Designing an antibody Fv against the universal stress protein from Bacillaceae

The target is a universal stress protein from Bacillaceae, and the sequence may be one domain of it: MFKKAVVGVDGSELSIKAITHVLNLKGVISEVDLLFVVDGSHMKVDFSDGWKGLGLSKVKEERLKHLEKEVIESGVCCKKHILRGDPAVGITSFAAANKSDLIVLGSRGLNSLQQFILGSVSEKVLHTSPCTVLIIK

The starting antibody Fv, with each chain numbered sequentially from its own first residue: VH: EVQLQQSGAELVKPGASVKLSCTASGFTFDDYFIHWVKQRPEQGLEWIGRIFASIGETKYDPKFQGKATITADTSSNTAYLQLSSLTSEDTAVYYCARFPIDDYWGQGTTLTVSS VL: DIVLTQSQKFMSTSVGDRVSVTCKASQNIGPFVAWYQQKPGQSPKALIYSANKRQSGVPDRFTGSGSGTDFTLTISNVQSEDLAEYFCQQFFRFPLTFGGGTKLEIK

The predicted pose of the binder on its target:
């Protein structure tokens, strides 16, 4: 049973769509952990000012704020985390340590043939995940 | 302190339109959904819809699509409810609110639609 | 639309009593119910969210219970200021909907 979901977010439209699909699993999922992965250990970032200061455009900041509040208002417990290093390793390690039941990720766009392909992060997570992975197109 | 101050009572004729206002203070207006709720004595509470002001995202009960338009002005921290083609069924008290967690409700605006 | 039914429109009780207000959903909505109190001449105020979680500042004599389709707001040690109408509200699916209300009178 999927109670604890982890959603990898980078502010892209696909990561935002992933959060939206988690809301469609309301009634099954009761906790959501939003994971924002940053590169570089010397980078001083935190959520003390919400989504600001994370290298996101203002549009992405406001959309993530909106989606976070929508999860909270839906009655699903929502926490957000900053992880450092390789995204796929960070997401799968968090899920293992937190005993998450589900990882939700957005897929990646088109190759030169206009075909859907998985991004490198979602592909690595699929191969190494300790739990079920849901890929959102 | 948190406040949602609503505009005053309205008396309007059938067929007209009205725009009710709800001004927020004491919290960051852009961080919350603002909901609109209709109350009639025998019909109880009816959810009309909501808005997230910073991006303008709205959601409505289908019963109020075409009747109600929810907008917001972030520069004045004000949400609006516009009601069109008024009939006697629109006579009610209208609340703006944030809910369910750490809720706050405006004082309500009485709208009377009468010939 | 999810219909919430509060079968008793009126209830009468005395100070010190225990009273239960019920709410039945037309489908399974998990724990996604809130309870509101509306005192005469006042705006609604949330008491309970997610079926059994008390809002900040709400006295512990107000408790919520239930999951799925059957929900209860229990008021223990009723006080004179509990004279109000009580509404359940679901937030499982849009559109959000309210129960018809239960008016509590204090003898």
């Amino acid at each position: 049973m999927f109670k604890k979901a982890v959603v990898g977010v980078d502010g892209s439209e696909l990561s935002i769509k992933a959060i939206t699909h988690v809301l469609n699993l309301k009634g099954v999922i009761s906790e959501v952990d939003l994971l924002f992965v940053v590169d570089g250990s010397h980078m001083k970032v935190d959520f003390s000012d919400g989504w600001k200061g994370l290298g996101l455009s203002k549009v992405k900041e406001e959309r993530l704020k909106h989606l976070e509040k929508e999860v909270i208002e839906s009655g699903v417990c929502c926490k957000k985390h900053i992880l450092r290093g390789d995204p796929a390793v960070g997401i799968t390690s968090f899920a293992a340590a937190n005993k998450s039941d589900l990882i939700v990720l957005g897929s990646r766009g088109l190759n030169s043939l206009q075909q859907f392909i998985l991004g490198s992060v979602s592909e690595k997570v699929l191969h190494t995940s300790p739990c079920t992975v849901l890929i959102i197109k | 302190e948190v406040q949602l101050q609503q505009s005053g009572a309205e008396l309007v004729k059938p067929g007209a339109s009205v725009k009710l206002s709800c001004t927020a203070s004491g919290f960051t207006f852009d961080d919350y959904f603002i909901h609109w709720v209709k109350q009639r004595p025998e019909q109880g509470l009816e959810w009309i819809g909501r808005i997230f002001a910073s991006i303008g995202e709205t959601k409505y009960d289908p019963k109020f699509q075409g009747k109600a338009t929810i907008t917001a002005d972030t520069s004045s921290n004000t949400a609006y409810l516009q009601l069109s083609s008024l009939t006697s069924e629109d006579t009610a008290v209208y609340y703006c609110a944030r809910f369910p967690i750490d809720d706050y409700w405006g004082q309500g605006t009485t709208l009377t639609v009468s010939s | 639309d999810i219909v919430l039914t509060q079968s008793q429109k009126f209830m009468s009780t005395s100070v010190g009593d225990r009273v239960s207000v019920t709410c039945k959903a037309s489908q399974n909505i998990g724990p996604f119910v809130a309870w509101y109190q509306q005192k005469p001449g006042q705006s609604p105020k949330a008491l309970i969210y997610s079926a059994n979680k008390r809002q900040s500042g709400v006295p512990d004599r107000f408790t919520g219970s239930g999951s799925g389709t059957d929900f209860t707001l229990t008021i223990s040690n009723v006080q004179s200021e509990d004279l109000a109408e009580y509404f359940c509200q679901q937030f499982f699916r849009f559109p959000l909907t309210f129960g018809g209300g239960t008016k509590l009178e204090i003898k």

Everything said here about structure and binding is a computed estimate, not a measurement, and would need experiments to confirm it.

Problem: Round one makes three swaps in the starting design: heavy-chain S54T in CDR-H2, heavy-chain F99H in CDR-H3 and light-chain F92L in CDR-L3. What do they do together?

Solution: The triple variant is predicted to bind far worse, so the starting design remains the baseline. There, heavy-chain S54 hydrogen-bonds to the target's E62, light-chain F92 lies against the target's K26, and heavy-chain F99 makes only slight contact with the target's E73. The variant gets no reliable modelled placement, so its new contacts cannot be read. One possible factor is the loss of an aromatic ring beside K26, but the three swaps are not separated.

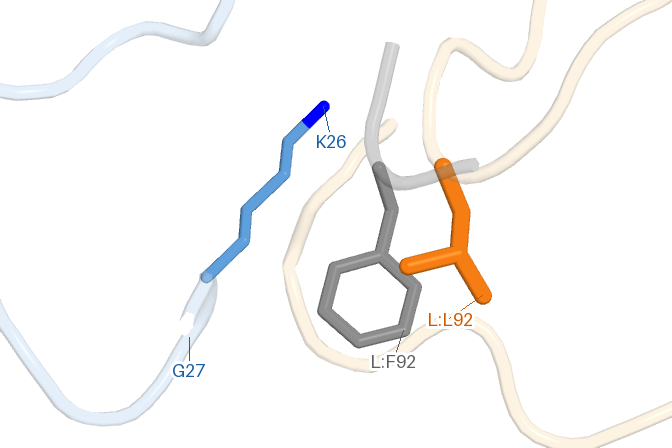
Light-chain F92L near target residues K26 and G27, with the old side chain in gray, the new one in orange and the target in blue. The close-ups each come from a single predicted structure, whose polar contacts are dashed; a bond that most other predictions lack is treated as absent in the text.

Problem: Heavy-chain F52 sits in CDR-H2, against the target's helical residues K65, H66 and K69. Round two makes one swap, F52H. Can a smaller, more polar ring do the same job?

Solution: By the model, this variant is much less likely to bind, and the baseline stands. Phenylalanine offers a greasy ring to three target residues, including the carbon-rich stretches of two lysines. Histidine is also aromatic but more polar, which probably suits that role less well. No dependable pose comes out for the variant, so this remains an inference.

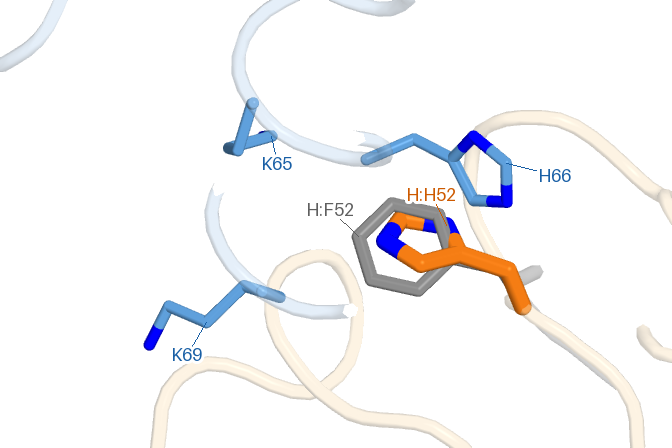
Heavy-chain F52H, laid onto the earlier design's pose, near target residues K65, H66 and K69.

Problem: Round three returns to the same position with F52W. Does a larger aromatic side chain serve better on this helix?

Solution: Predicted binding is again sharply reduced, and heavy-chain F52 stays in the baseline. Tryptophan keeps the aromatic, largely nonpolar character but is bulkier, so the space beside K65, H66 and K69 may be too tight for it. The model settles on no trustworthy arrangement that would show where the larger ring goes.

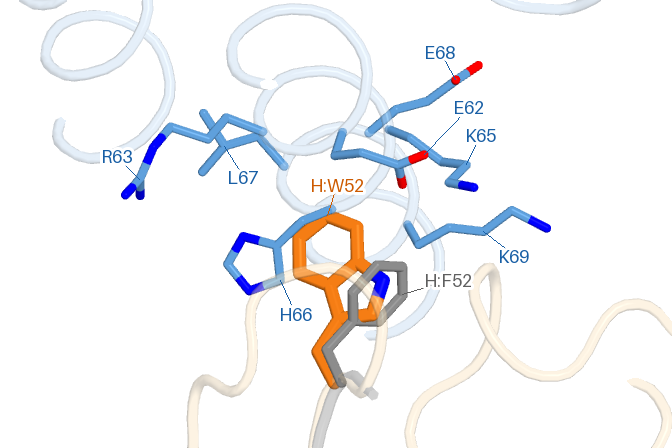
Heavy-chain F52W, laid onto the earlier design's pose, near target residues including E62, K65, H66 and K69.

Problem: Light-chain G30, in CDR-L1, has no side chain and no steady contact with the target. Round four makes the swap G30Y. What does a large aromatic residue do here?

Solution: It is predicted to strengthen binding, and G30Y is carried into the baseline. The new Y30 rests against G27, in a loop of the target. The likely reason is simple: tyrosine supplies contact surface where glycine had none to offer.

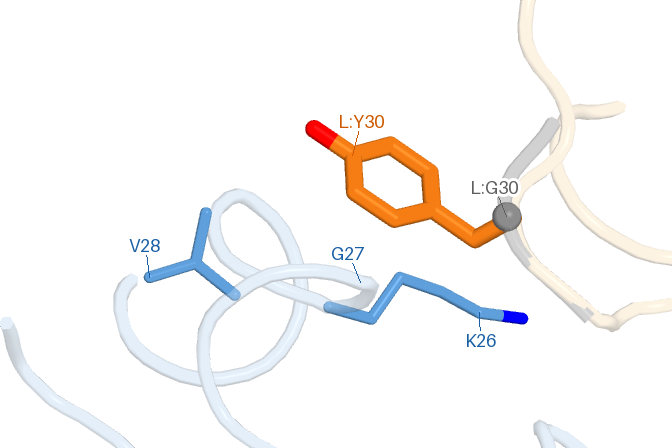
Light-chain G30Y near target residues K26, G27 and V28.

Problem: Round five pairs heavy-chain F99M in CDR-H3 with light-chain F92Y in CDR-L3. How does the design respond when one aromatic residue becomes a flexible, nonpolar one and the other gains a hydroxyl?

Solution: The pair is computed to be favorable, and both swaps join the baseline. The listed contacts hardly move: heavy-chain M99 still only grazes E73, and light-chain Y92 still lies against K26, as F92 did. Tyrosine evidently keeps the aromatic contact with the lysine, but the contacts do not explain the gain, nor do they show which swap brings it.

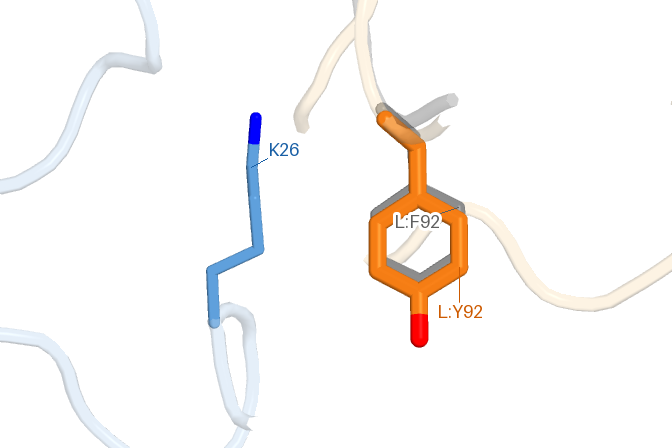
Light-chain F92Y near target residue K26.

Problem: Heavy-chain E57, in CDR-H2, both hydrogen-bonds to and lies against the target's H66. Round six makes the single swap E57Y. Can an aromatic side chain replace the acidic one?

Solution: Not on this baseline, according to the model, which expects much weaker binding; E57 is kept. The swap removes a negative charge and the acidic partner of H66, which may be costly. With no convincing pose for the variant, it is unclear what contacts Y57 makes in this setting.

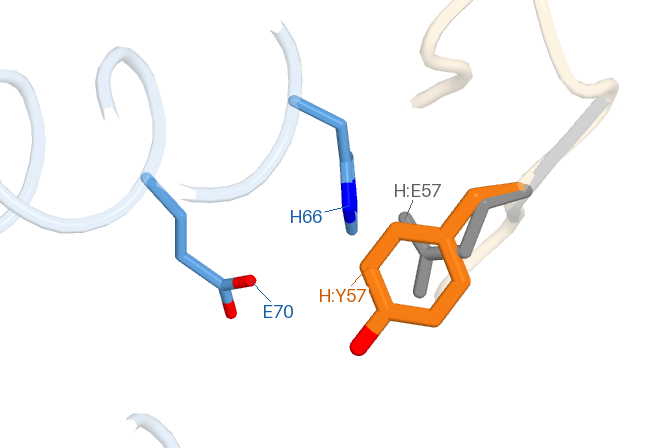
Heavy-chain E57Y, laid onto the earlier design's pose, near target residues H66 and E70.

Problem: Round seven combines heavy-chain F52E in CDR-H2, heavy-chain P100N in CDR-H3 and light-chain S50L in CDR-L2. Position 52 lies near two target lysines, so might a negative charge be welcome there?

Solution: The combination is predicted to weaken binding greatly, and the baseline is unchanged. Heavy-chain F52 gives up its nonpolar ring beside K65, H66 and K69, and the opposite charge of glutamate does not visibly compensate. Heavy-chain P100 and light-chain S50 had only slight contacts, with E73 and G75 respectively. The variant's placement is too uncertain to read, and blame cannot be divided among the three.

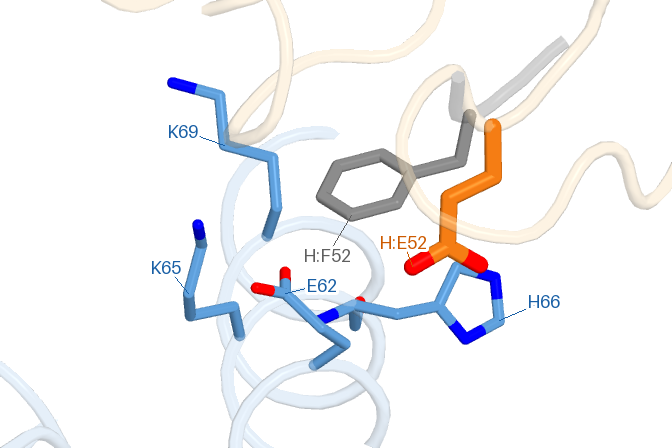
Heavy-chain F52E, laid onto the earlier design's pose, near target residues E62, K65, H66 and K69.

Problem: Round eight brings together heavy-chain F33V in CDR-H1, heavy-chain E57Y in CDR-H2 and light-chain S50R in CDR-L2. What happens when a central aromatic residue shrinks while the other two positions grow?

Solution: The model rates this variant far less likely to bind, so none of the swaps is adopted. In the baseline, heavy-chain F33 touches H66, K69, E70 and E73, a broad stretch of the target's helix. Valine is smaller and has no ring, so it probably covers less of that surface. E57Y already does badly alone on this same baseline, however, so the round does not isolate the effect of F33V or S50R.

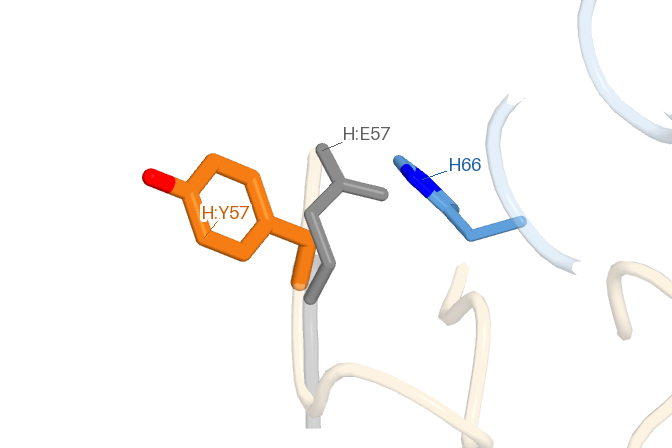
Heavy-chain E57Y, laid onto the earlier design's pose, near target residue H66.

Problem: Heavy-chain P100, in CDR-H3, only brushes the target's E73. Round nine makes the swap P100I. Does a longer nonpolar side chain matter?

Solution: Predicted binding is essentially unchanged, and the baseline keeps P100. Isoleucine does make a firmer contact with E73. The partner is an acidic residue, though, and a nonpolar side chain cannot answer its charge, which may be why the extra contact earns little.

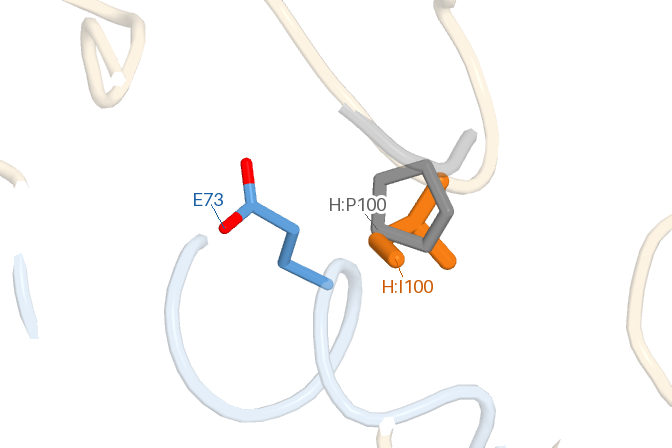
Heavy-chain P100I near target residue E73.

Problem: Round ten joins heavy-chain F33Y in CDR-H1 to heavy-chain E57L in CDR-H2. One swap adds a hydroxyl; the other replaces an acid with a nonpolar side chain. Do they balance?

Solution: They do not: the pair is predicted to bind far worse, and the baseline holds. Y33 keeps the contacts of F33 with H66, K69, E70 and E73, and adds a hydrogen bond to H66. L57 still touches H66 but loses the hydrogen bond that E57 made, as expected for a side chain with no polar group. On paper one hydrogen bond replaces another, so the contacts do not account for so large a drop.

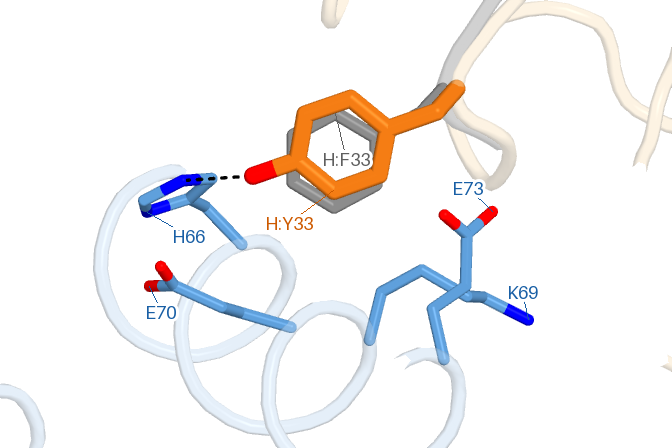
Heavy-chain F33Y near target residues H66, K69, E70 and E73.

Problem: Round eleven makes three heavy-chain swaps at once: E57Y in CDR-H2, with P100I and I101R in CDR-H3. How does Y57 fare when the neighboring loop changes too?

Solution: This trio is more likely to bind, by the model, and all three swaps enter the baseline. Y57 gives up the hydrogen bond to H66 but now lies against both I16 and H66, while I100 rests on E73. R101 only grazes I72. Elsewhere, heavy-chain D102 gains a salt bridge with the target's K69, a sound pairing of opposite charges. E57Y failed alone and P100I alone was neutral, so the benefit seems to depend on the combination; I101R is never tested by itself.

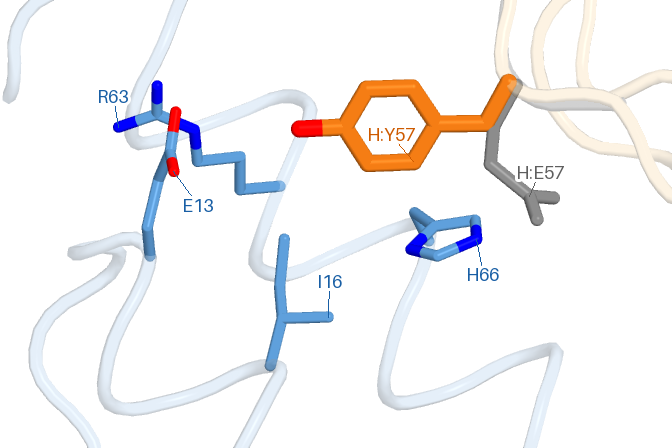
Heavy-chain E57Y near target residues E13, I16, R63 and H66.

Problem: Round twelve pairs heavy-chain I55F in CDR-H2 with light-chain F91L in CDR-L3. Does moving an aromatic ring from one chain to the other, in effect, help?

Solution: The exchange is computed to be strongly unfavorable, and the baseline stays put. I55 touches E62 and H66, whereas F55 touches E62 and R63. L91 keeps its backbone hydrogen bond to K26 but no longer reaches S74. Heavy-chain F52 also loses K65, and light-chain R93 loses the hydrogen bond from its side chain to the backbone of N24. A new backbone hydrogen bond from light-chain Y92 to K26 does not make up for this. The bulkier F55 may disturb its surroundings, but the two swaps are not separated.

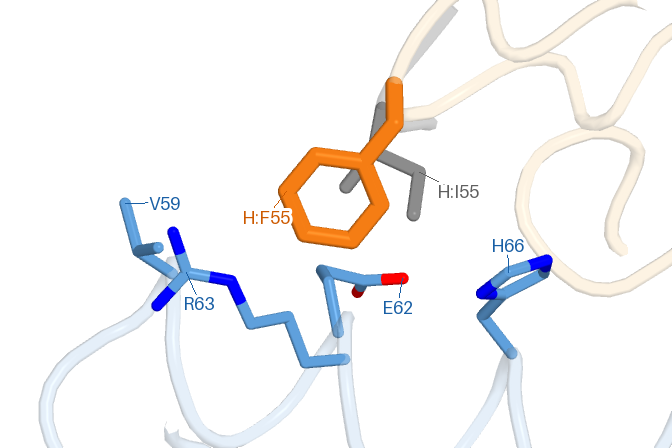
Heavy-chain I55F near target residues V59, E62, R63 and H66.

Problem: Round thirteen makes heavy-chain D30Y in CDR-H1 and light-chain Y30I in CDR-L1. Can isoleucine stand in for the light-chain tyrosine while the heavy chain gains one?

Solution: Binding is predicted to be much weaker, and neither swap is kept. Light-chain I30 loses the contact with G27, probably because it is smaller and lacks the ring. Heavy-chain D30 had only a faint contact with E62, and Y30 there finds no steady partner. Light-chain F32 picks up S74, which is evidently not enough.

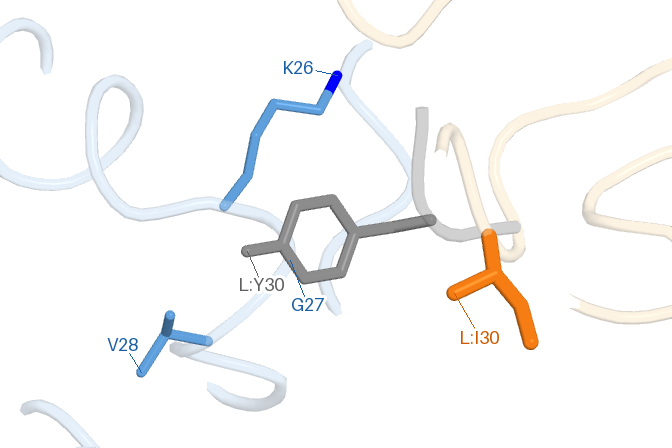
Light-chain Y30I near target residues K26, G27 and V28.

Problem: Round fourteen combines heavy-chain D31I in CDR-H1 with light-chain F91P and F94L in CDR-L3. What becomes of the interface when an acid and two aromatic residues are replaced?

Solution: The model expects far poorer binding, leaving the baseline as it was. Heavy-chain D31 forms a salt bridge with K65, which uncharged isoleucine cannot make. Light-chain F91 contributes a backbone hydrogen bond to K26 and a contact with S74, while F94 only skims E70. The variant's pose is not reliable, and the cost of each swap stays unknown.

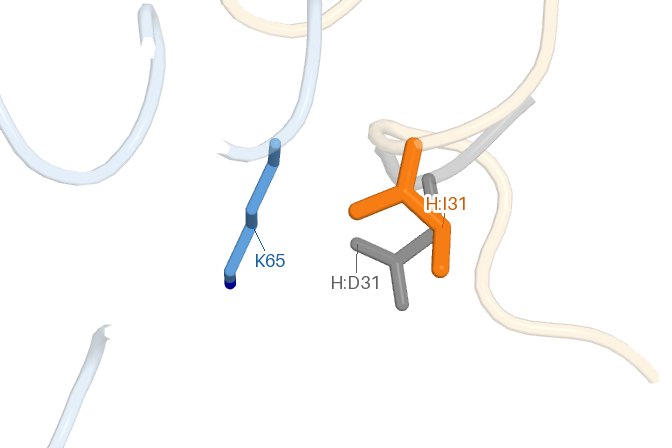
Heavy-chain D31I, laid onto the earlier design's pose, near target residue K65.

Problem: Round fifteen makes three heavy-chain swaps: F52L in CDR-H2, with I100T and D102S in CDR-H3. Can smaller side chains hold the same ground?

Solution: Predicted binding falls steeply, and the baseline is retained. Leucine is nonpolar but lacks the ring that F52 lays against K65, H66 and K69. Serine has no charge with which to keep D102's salt bridge to K69, and I100 had been resting on E73. Any of these losses could matter; the model offers no firm pose to tell them apart.

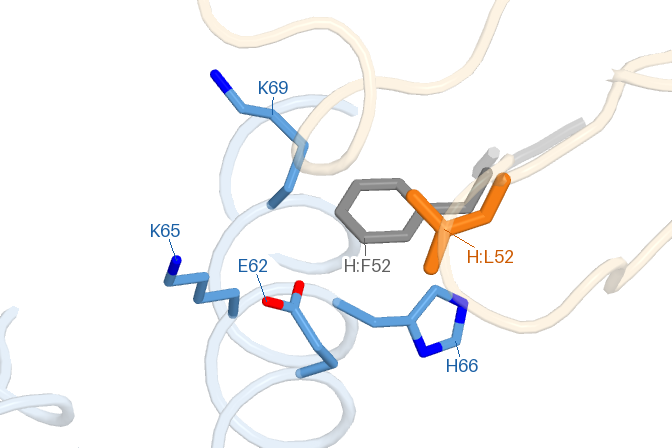
Heavy-chain F52L, laid onto the earlier design's pose, near target residues E62, K65, H66 and K69.

The best design overall is the one from round eleven, predicted to bind far better than the start. It carries light-chain G30Y and F92Y with heavy-chain E57Y, F99M, P100I and I101R: VH: EVQLQQSGAELVKPGASVKLSCTASGFTFDDYFIHWVKQRPEQGLEWIGRIFASIGYTKYDPKFQGKATITADTSSNTAYLQLSSLTSEDTAVYYCARMIRDDYWGQGTTLTVSS VL: DIVLTQSQKFMSTSVGDRVSVTCKASQNIYPFVAWYQQKPGQSPKALIYSANKRQSGVPDRFTGSGSGTDFTLTISNVQSEDLAEYFCQQFYRFPLTFGGGTKLEIK

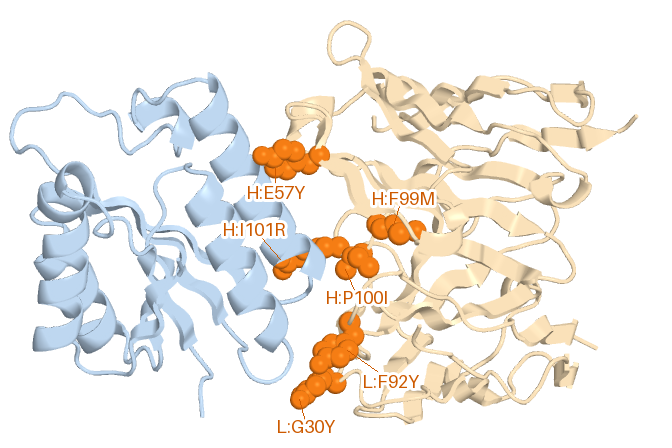
The whole final complex, with the target in pale blue, the binder in pale orange and the side chains that differ from the start as orange spheres.

What does this target want from a binder? The predictions favor a heavy chain that covers the helix from E62 to E73 with nonpolar surface and well-placed charges. Position 52 gives the clearest lesson: phenylalanine is preferred, since histidine and tryptophan each fail alone, and glutamate and leucine fail in combinations. Phenylalanine at 33 and isoleucine at 55 also look worth keeping, though their replacements were tested only alongside other swaps.

Charge should answer charge. Acids at heavy-chain 31 and 102 pair with K65 and K69, and R50 pairs with E70 and E73. Removing either acid coincides with a large predicted loss, again in mixed company. Heavy-chain 57 depends on context: tyrosine is favored only together with P100I and I101R.

On the light chain, the loop around K26 and G27 favors aromatic side chains: tyrosine at 30, phenylalanine at 91, and tyrosine at 92, where leucine appears only in a failed combination. The predictions advise against shrinking these residues, against changing heavy-chain F52, and against judging a swap by its contact list alone.